The surface this binder covers lies on a bacterial peroxide stress response regulator of the Fur family. It is mostly helical, with neighbouring loops and strands, and it mixes charged, polar and aromatic side chains.

Target sequence: MKRKTIQRALTLRAVQTMQSHPTADEVYEAVSAEHPNISRGTVYRNLNQLSEDGEIREMEVPGGADRFDHCCHAHYHVRCLTCGRVFDVDMDYIPDLANSIKDTHGFQFSGYDLMFKGICPACLQAQAETHPGSEDGGSTP

Starting binder, a minibinder of 81 residues: GWEEFKEMQKKDQADRFDLDEIEDEELKERIENAMDRVLERNRERYRRVKNENGERKLFLAIGDEFDEEIKELLEEWKAEQ

Folding the sequences together gives this model.
Amino acid sequence: MKRKTIQRALTLRAVQTMQSHPTADEVYEAVSAEHPNISRGTVYRNLNQLSEDGEIREMEVPGGADRFDHCCHAHYHVRCLTCGRVFDVDMDYIPDLANSIKDTHGFQFSGYDLMFKGICPACLQAQAETHPGSEDGGSTP
Amino acid sequence: GWEEFKEMQKKDQADRFDLDEIEDEELKERIENAMDRVLERNRERYRRVKNENGERKLFLAIGDEFDEEIKELLEEWKAEQ
Repeated sequence: MKRKTIQRALTLRAVQTMQSHPTADEVYEAVSAEHPNISRGTVYRNLNQLSEDGEIREMEVPGGADRFDHCCHAHYHVRCLTCGRVFDVDMDYIPDLANSIKDTHGFQFSGYDLMFKGICPACLQAQAETHPGSEDGGSTP
Repeated sequence: GWEEFKEMQKKDQADRFDLDEIEDEELKERIENAMDRVLERNRERYRRVKNENGERKLFLAIGDEFDEEIKELLEEWKAEQ
């Protein structure tokens, strides 16, 4: 039995099941909880190899460690500008978004990255509790 | 710092190769010496690391170097037995 093959599968499964877009350290903690003999270096190497192979994506997060997304198909994310957490956006993929570009400057486009920006529900709740007069949540405008 | 990074690397390699299960003291000493050599030749690369992502990449690179050293060391050890 190949130890590396099993450990790679455990790493991939952890990224796939953690809906939170985990950091490398968070993946290690999750895998090591069930497989305590796995090394940190093995998990890190597997994450890099899985990213290079296109089975997961590595995302840059401003002011933080990179995070990993189990979905390699083009789909969208939103970053909360208040707390910095990243969430999935459930919408159909738009493969031809580049067709909306008015002047291509001669470019042949091969894709795009998109990150929405917003305020997550938890942060909106906290904002509403701090400023009760700014938005009437009862719809009694 | 560098000393904490070395300790993390040593613990990682001990876990990966089950070094606590090695009973032969000469083999264990050879492995520890190999680890020290790999770490020392990478000291300057560590000093140039700027962020967490760079540290992670160096951690992996050192692990790859150690894997090569250990692979050769174990083949030589088996041939000597």

All structures and binding outcomes here are computed predictions, and none comes from an assay. Each candidate edits the binder and is compared with the reference, the best design so far.

## Position 12

Q: Could you say whether Asp12Gly, in the binder's first helix, is a favourable change?

A: No, it is predicted to be unfavourable. Neither the starting binder nor this candidate has a reliable placement on the target, so contacts cannot explain why. Glycine does tend to loosen helices, which may contribute.

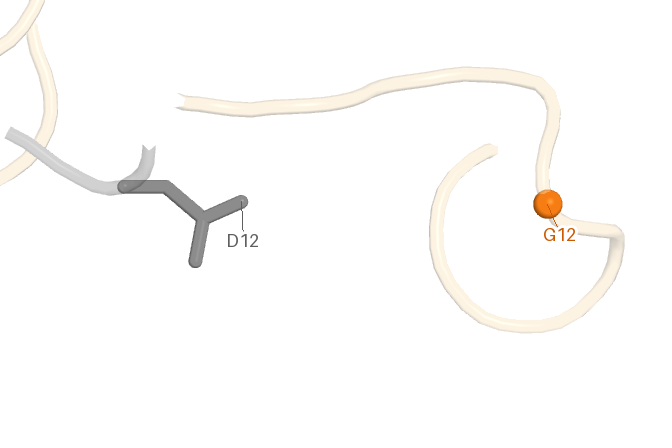
Asp12Gly, with the old binder laid onto the new pose, old side chain gray and new orange; target residues, blue in these close-ups, are too distant to be drawn. Dashes in these pictures mark polar contacts in a single prediction; some don't hold up in repeat predictions, and the text doesn't count them.

## Position 16

Q: Is Arg16Asp, one turn further along, expected to keep, gain or lose binding?

A: It is likely to lose binding. The edit reverses a charge, but the pose stays uncertain, so no target partner can be held responsible.

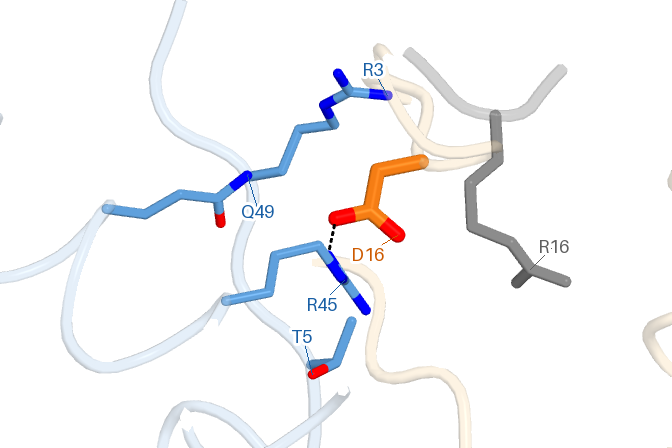
Arg16Asp, with the old binder laid onto the new pose, near target Arg3, Thr5, Arg45 and Gln49.

## Positions 60 and 64

Q: What's the verdict on Leu60Arg/Asp64Glu, in the third helix?

A: Unfavourable, with weaker predicted binding. One edit puts a charge in place of a hydrophobic side chain, and the other lengthens an acid. With no dependable pose and two edits at once, the cause remains open.

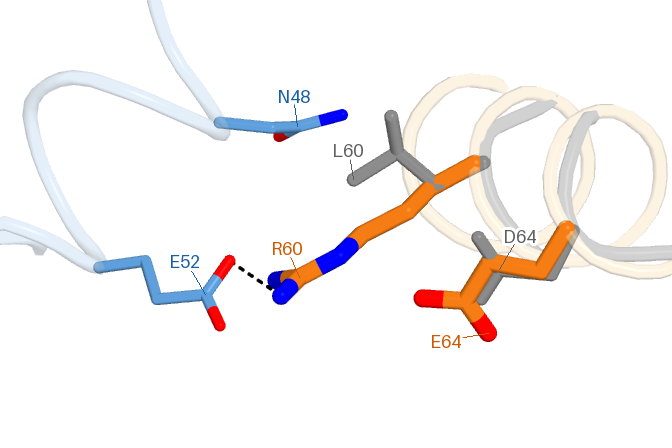
Leu60Arg/Asp64Glu, with the old binder laid onto the new pose, near target Asn48 and Glu52.

## Position 52

Q: In which direction does Glu52Leu, also in the third helix, shift affinity?

A: In neither; affinity is likely about unchanged. Replacing the acid with a hydrophobic side chain leaves the binder's placement unresolved, and the starting design remains the reference.

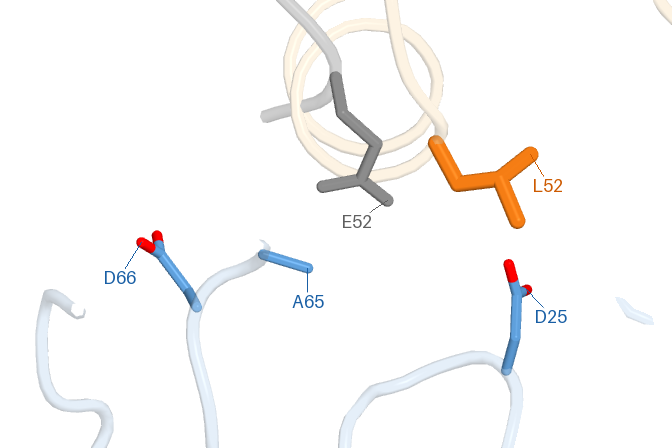
Glu52Leu near target Asp25, Ala65 and Asp66.

## Position 52 again

Q: Does Glu52Arg raise, lower or preserve binding?

A: It raises predicted binding, and this candidate becomes the reference. A credible pose now appears, in which binder Arg52 forms a salt bridge with target Asp25, despite lying close to the target's positive Arg40. Since leucine made no real difference, the gain probably comes from supplying a partner for Asp25 rather than simply from removing the acid.

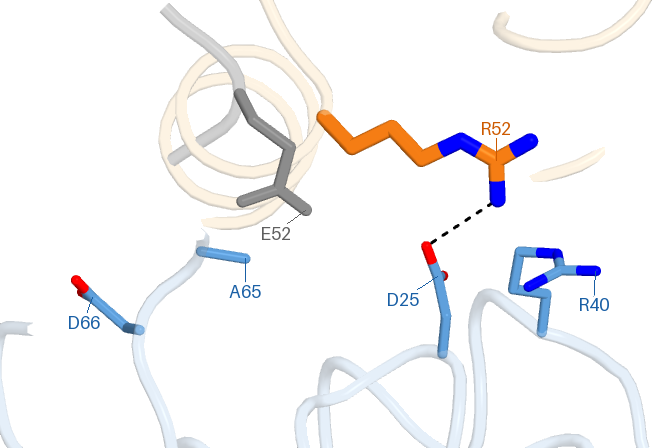
Glu52Arg near target Asp25, Arg40, Ala65 and Asp66.

## Positions 16 and 53

Q: Does Arg16Tyr/Asn53Lys compromise binding relative to the reference?

A: Yes, it is predicted to, and the pose becomes uncertain again. In the reference, binder Arg16 rests against target Arg45 despite their like charges, while binder Asn53 lies against target Ala65 and Asp66. Either replacement could disturb that fit.

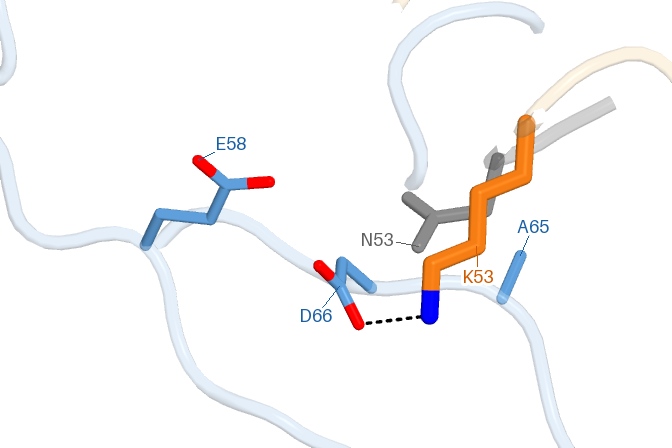
Asn53Lys near target Glu58, Ala65 and Asp66.

## Position 55

Q: Could you say whether Glu55Phe, in the third helix, is a favourable change?

A: Yes, it brings a large predicted gain and gives us a new reference. The glutamate had no lasting contact, whereas the phenylalanine packs against target Arg40 and Tyr44. An aromatic ring plausibly suits both the flat face of a tyrosine and the long side chain of an arginine.

The wider interface shifts too. Binder Lys11 gains a hydrogen bond to the backbone of target Pro36, binder Arg56 gains one to target Asn48, and binder Asp12 settles against target Ser39. Some contacts go, including the salt bridge from binder Lys57 to target Glu58.

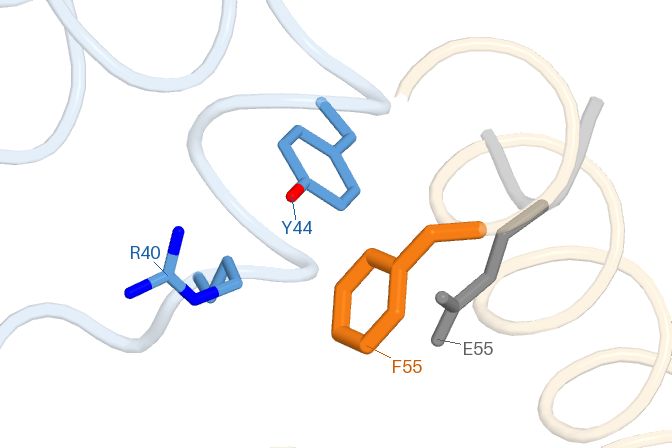
Glu55Phe near target Arg40 and Tyr44.

## Positions 12 and 72

Q: Is Asp12Gly/Glu72Lys expected to keep, gain or lose binding?

A: It is likely to lose a great deal. Binder Asp12 hydrogen-bonds to target Ser39, packs against Ser39 and Gly41, and forms a salt bridge with Arg45. Glycine only grazes Ser39, and binder Lys11 loses its bond to target Pro36. Position 72 makes no steady contact with either side chain, so suspicion falls on Asp12Gly, though this pair cannot settle it.

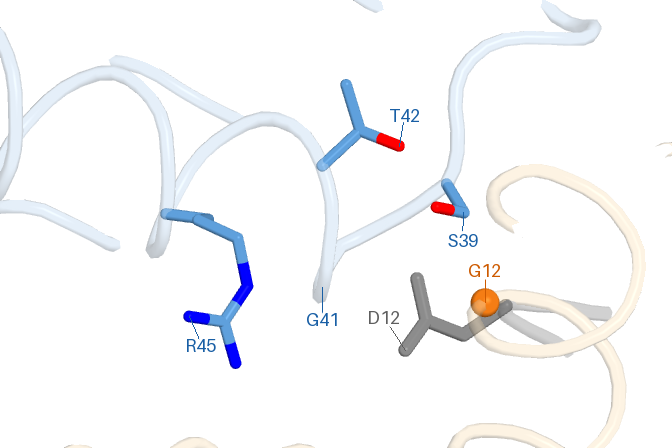
Asp12Gly near target Ser39, Gly41, Thr42 and Arg45.

## Position 33

Q: What's the verdict on Asn33Ala, in the second helix?

A: Indifferent, with no real change predicted. Neither side chain engages the target, and alanine sits comfortably in helices. The reference stays as it is.

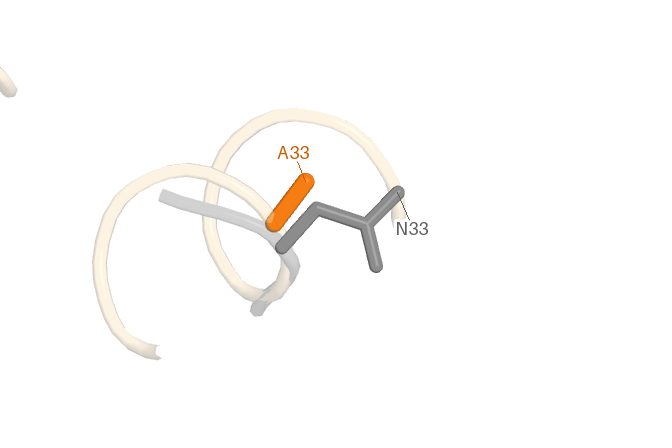
Asn33Ala, with no target residue close enough to be drawn.

## Position 56

Q: In which direction does Arg56Lys, in the third helix, shift affinity?

A: Predicted affinity stays about level, so the reference keeps its arginine. Like arginine, lysine packs against target Ala24 and Tyr44 and hydrogen-bonds to Asn48, but it lacks the salt bridges to target Glu58 and Asp66. Those bridges therefore seem dispensable, provided a long, positive side chain preserves the other contacts.

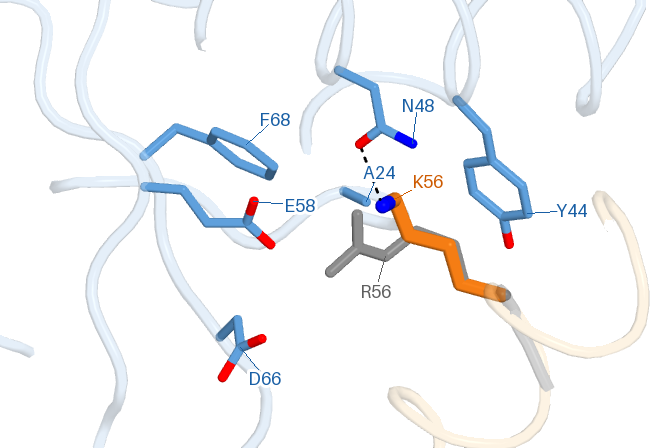
Arg56Lys near target Ala24, Tyr44, Asn48, Glu58, Asp66 and Phe68.

## Positions 52 and 56

Q: Does Arg52Leu/Arg56Met raise, lower or preserve binding?

A: It lowers predicted binding sharply, leaving no reliable pose. Both binder arginines faced acidic target residues, Arg52 meeting Asp25 and Arg56 meeting Glu58 and Asp66. The hydrophobic replacements cannot form salt bridges, and methionine cannot donate the hydrogen bond to target Asn48. How the loss divides between the two edits is unknown.

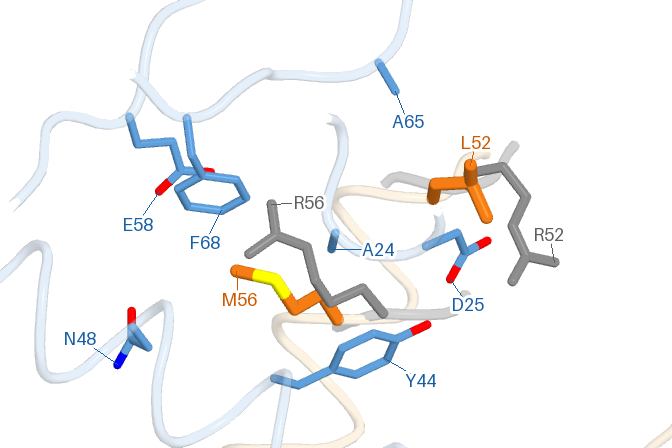
Arg52Leu/Arg56Met near target Ala24, Asp25, Tyr44, Asn48, Glu58, Ala65 and Phe68.

## Positions 12 and 16

Q: Does Asp12Gly/Arg16Glu compromise binding relative to the reference?

A: Yes, severely in the prediction, and the binder's placement becomes doubtful. Glutamate might seem a better neighbour for target Arg45 than binder Arg16, which packs against it and also makes a backbone hydrogen bond with target Lys4. Any such benefit fails to show when binder Asp12's links to target Ser39 and Arg45 are removed too. The charge reversal itself cannot be judged from this pair.

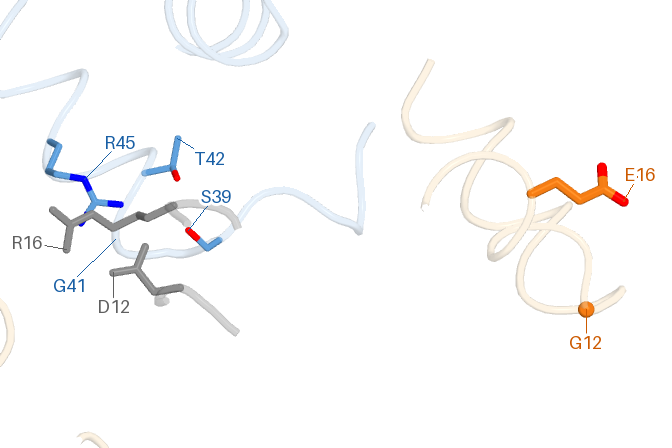
Asp12Gly/Arg16Glu, with the variant laid onto the earlier design's pose, near target Ser39, Gly41, Thr42 and Arg45.

## Position 56 again

Q: Could you say whether Arg56Ile is a favourable change?

A: No, it is predicted to be strongly unfavourable. Isoleucine still touches target Tyr44 but loses Ala24, the hydrogen bond to Asn48 and both salt bridges. Binder Phe55 also loses its packing on Tyr44, and a new hydrogen bond from binder Arg52 to that tyrosine does not compensate. Given that lysine was tolerated, this site appears to need reach and a positive, hydrogen-bonding tip.

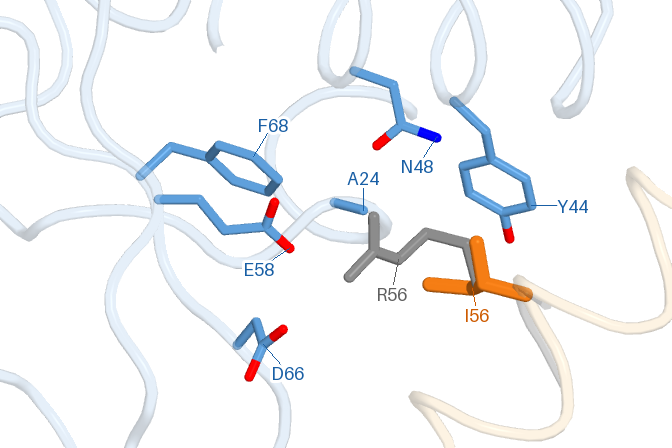
Arg56Ile near target Ala24, Tyr44, Asn48, Glu58, Asp66 and Phe68.

## Position 60

Q: Is Leu60Val, in the third helix, expected to keep, gain or lose binding?

A: It is likely to lose much of its binding. Leucine packs against target Tyr44, and valine touches both Tyr44 and Arg45, so the local contacts do not explain the drop.

Elsewhere, binder Asp64 gains a salt bridge to target Arg45 while binder Asp12 loses its own, and binder Lys11 lets go of target Pro36 and Ser39. The shorter, branched valine, which is less suited to helices, may shift the binder at the expense of its first helix's contacts.

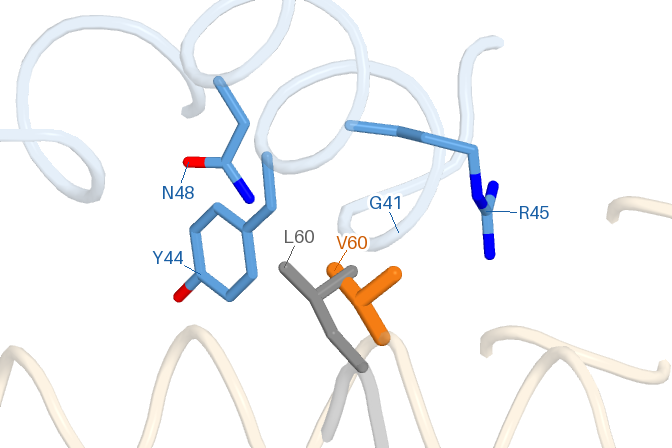
Leu60Val near target Gly41, Tyr44, Arg45 and Asn48.

## Position 55 again

Q: What's the verdict on Phe55Tyr?

A: Unfavourable, with much weaker predicted binding. Phenylalanine sits against target Arg40 and Tyr44, whereas tyrosine only brushes them, and binder Lys11 loses its packing on target Ser39. The added hydroxyl probably lacks room or a partner, keeping the ring from settling.

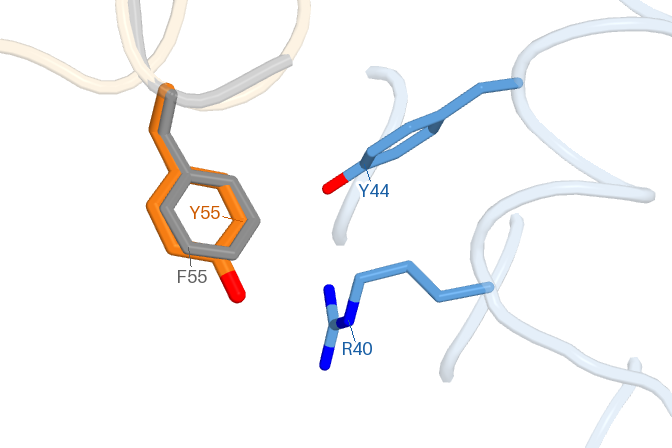
Phe55Tyr near target Arg40 and Tyr44.

## Positions 63 and 80

Q: In which direction does Gly63Ala/Glu80Gln, both in the third helix, shift affinity?

A: Upward; affinity likely rises, and this candidate becomes the reference. Binder Ala63 lightly touches target Arg45, where glycine had no steady contact, and binder Met8 regains packing against target Arg40. Position 80 has no lasting contact before or after. Alanine may steady the helix, and glutamine removes a negative charge, but neither edit is tested alone.

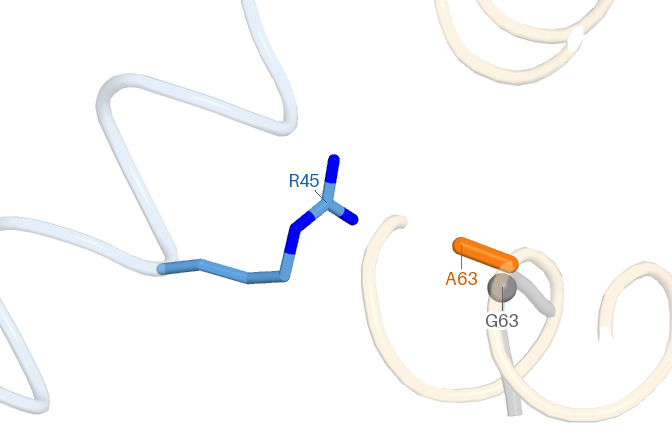
Gly63Ala near target Arg45.

## Position 12 again

Q: Does Asp12Gly, made alone on the current reference, raise, lower or preserve binding?

A: It lowers predicted binding greatly. The hydrogen bond to target Ser39 and the salt bridge to Arg45 vanish, leaving only glancing contact. Neighbouring binder Lys11 also loses its hold on target Pro36, Asn37 and Ile38, while binder Arg52 gains a hydrogen bond to target Tyr44. This single edit suggests that Asp12 both binds the target directly and helps keep Lys11 against the target's loop.

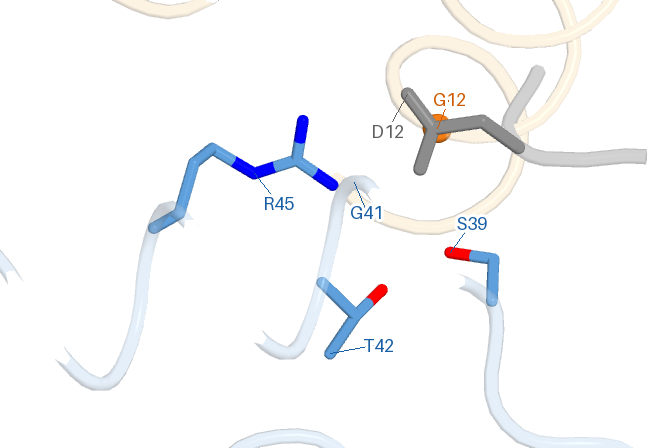
Asp12Gly near target Ser39, Gly41, Thr42 and Arg45.

## The design and its target

The best design carries Glu52Arg/Glu55Phe/Gly63Ala/Glu80Gln. It is predicted to bind far better than the start, with a confidently modelled interface.

Final binder: GWEEFKEMQKKDQADRFDLDEIEDEELKERIENAMDRVLERNRERYRRVKNRNGFRKLFLAIADEFDEEIKELLEEWKAQQ

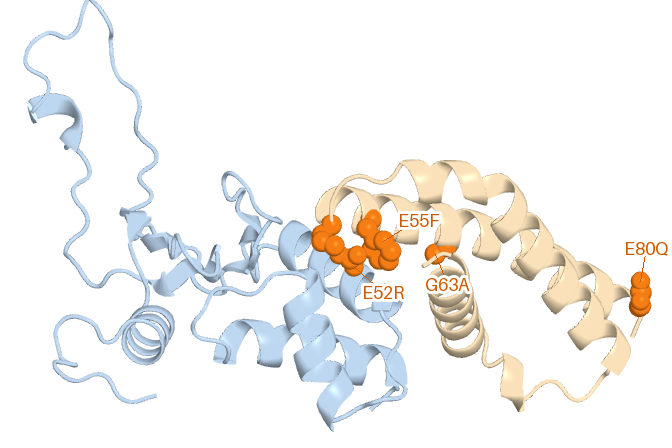
The final complex, with the target pale blue, the binder pale orange and the side chains that differ from the start shown as orange spheres.

The predictions favour a binder that grips this target with its first and third helices. On the first, they favour aspartate at position 12, bridging target Ser39 and Arg45, with Lys11 beside it bonding to the backbone of target Pro36 and Ile38. Binder Asp15 and Asp18 pair with target Arg3, though neither was varied.

On the third helix, they favour hydrophobic packing around target Tyr44, from phenylalanine at 55, leucine at 60 and the untested Phe59. Beside that patch, they favour arginine at 52 for target Asp25, and arginine or lysine at 56 to reach target Asn48. Binder Asn53 hydrogen-bonds to target Asp66, and alanine at 63 is supported only together with glutamine at 80.

The changes to avoid, by these predictions, are glycine at 12, a hydrophobic side chain in place of the positive one at 52 or 56, and the seemingly mild swaps to tyrosine at 55 and valine at 60.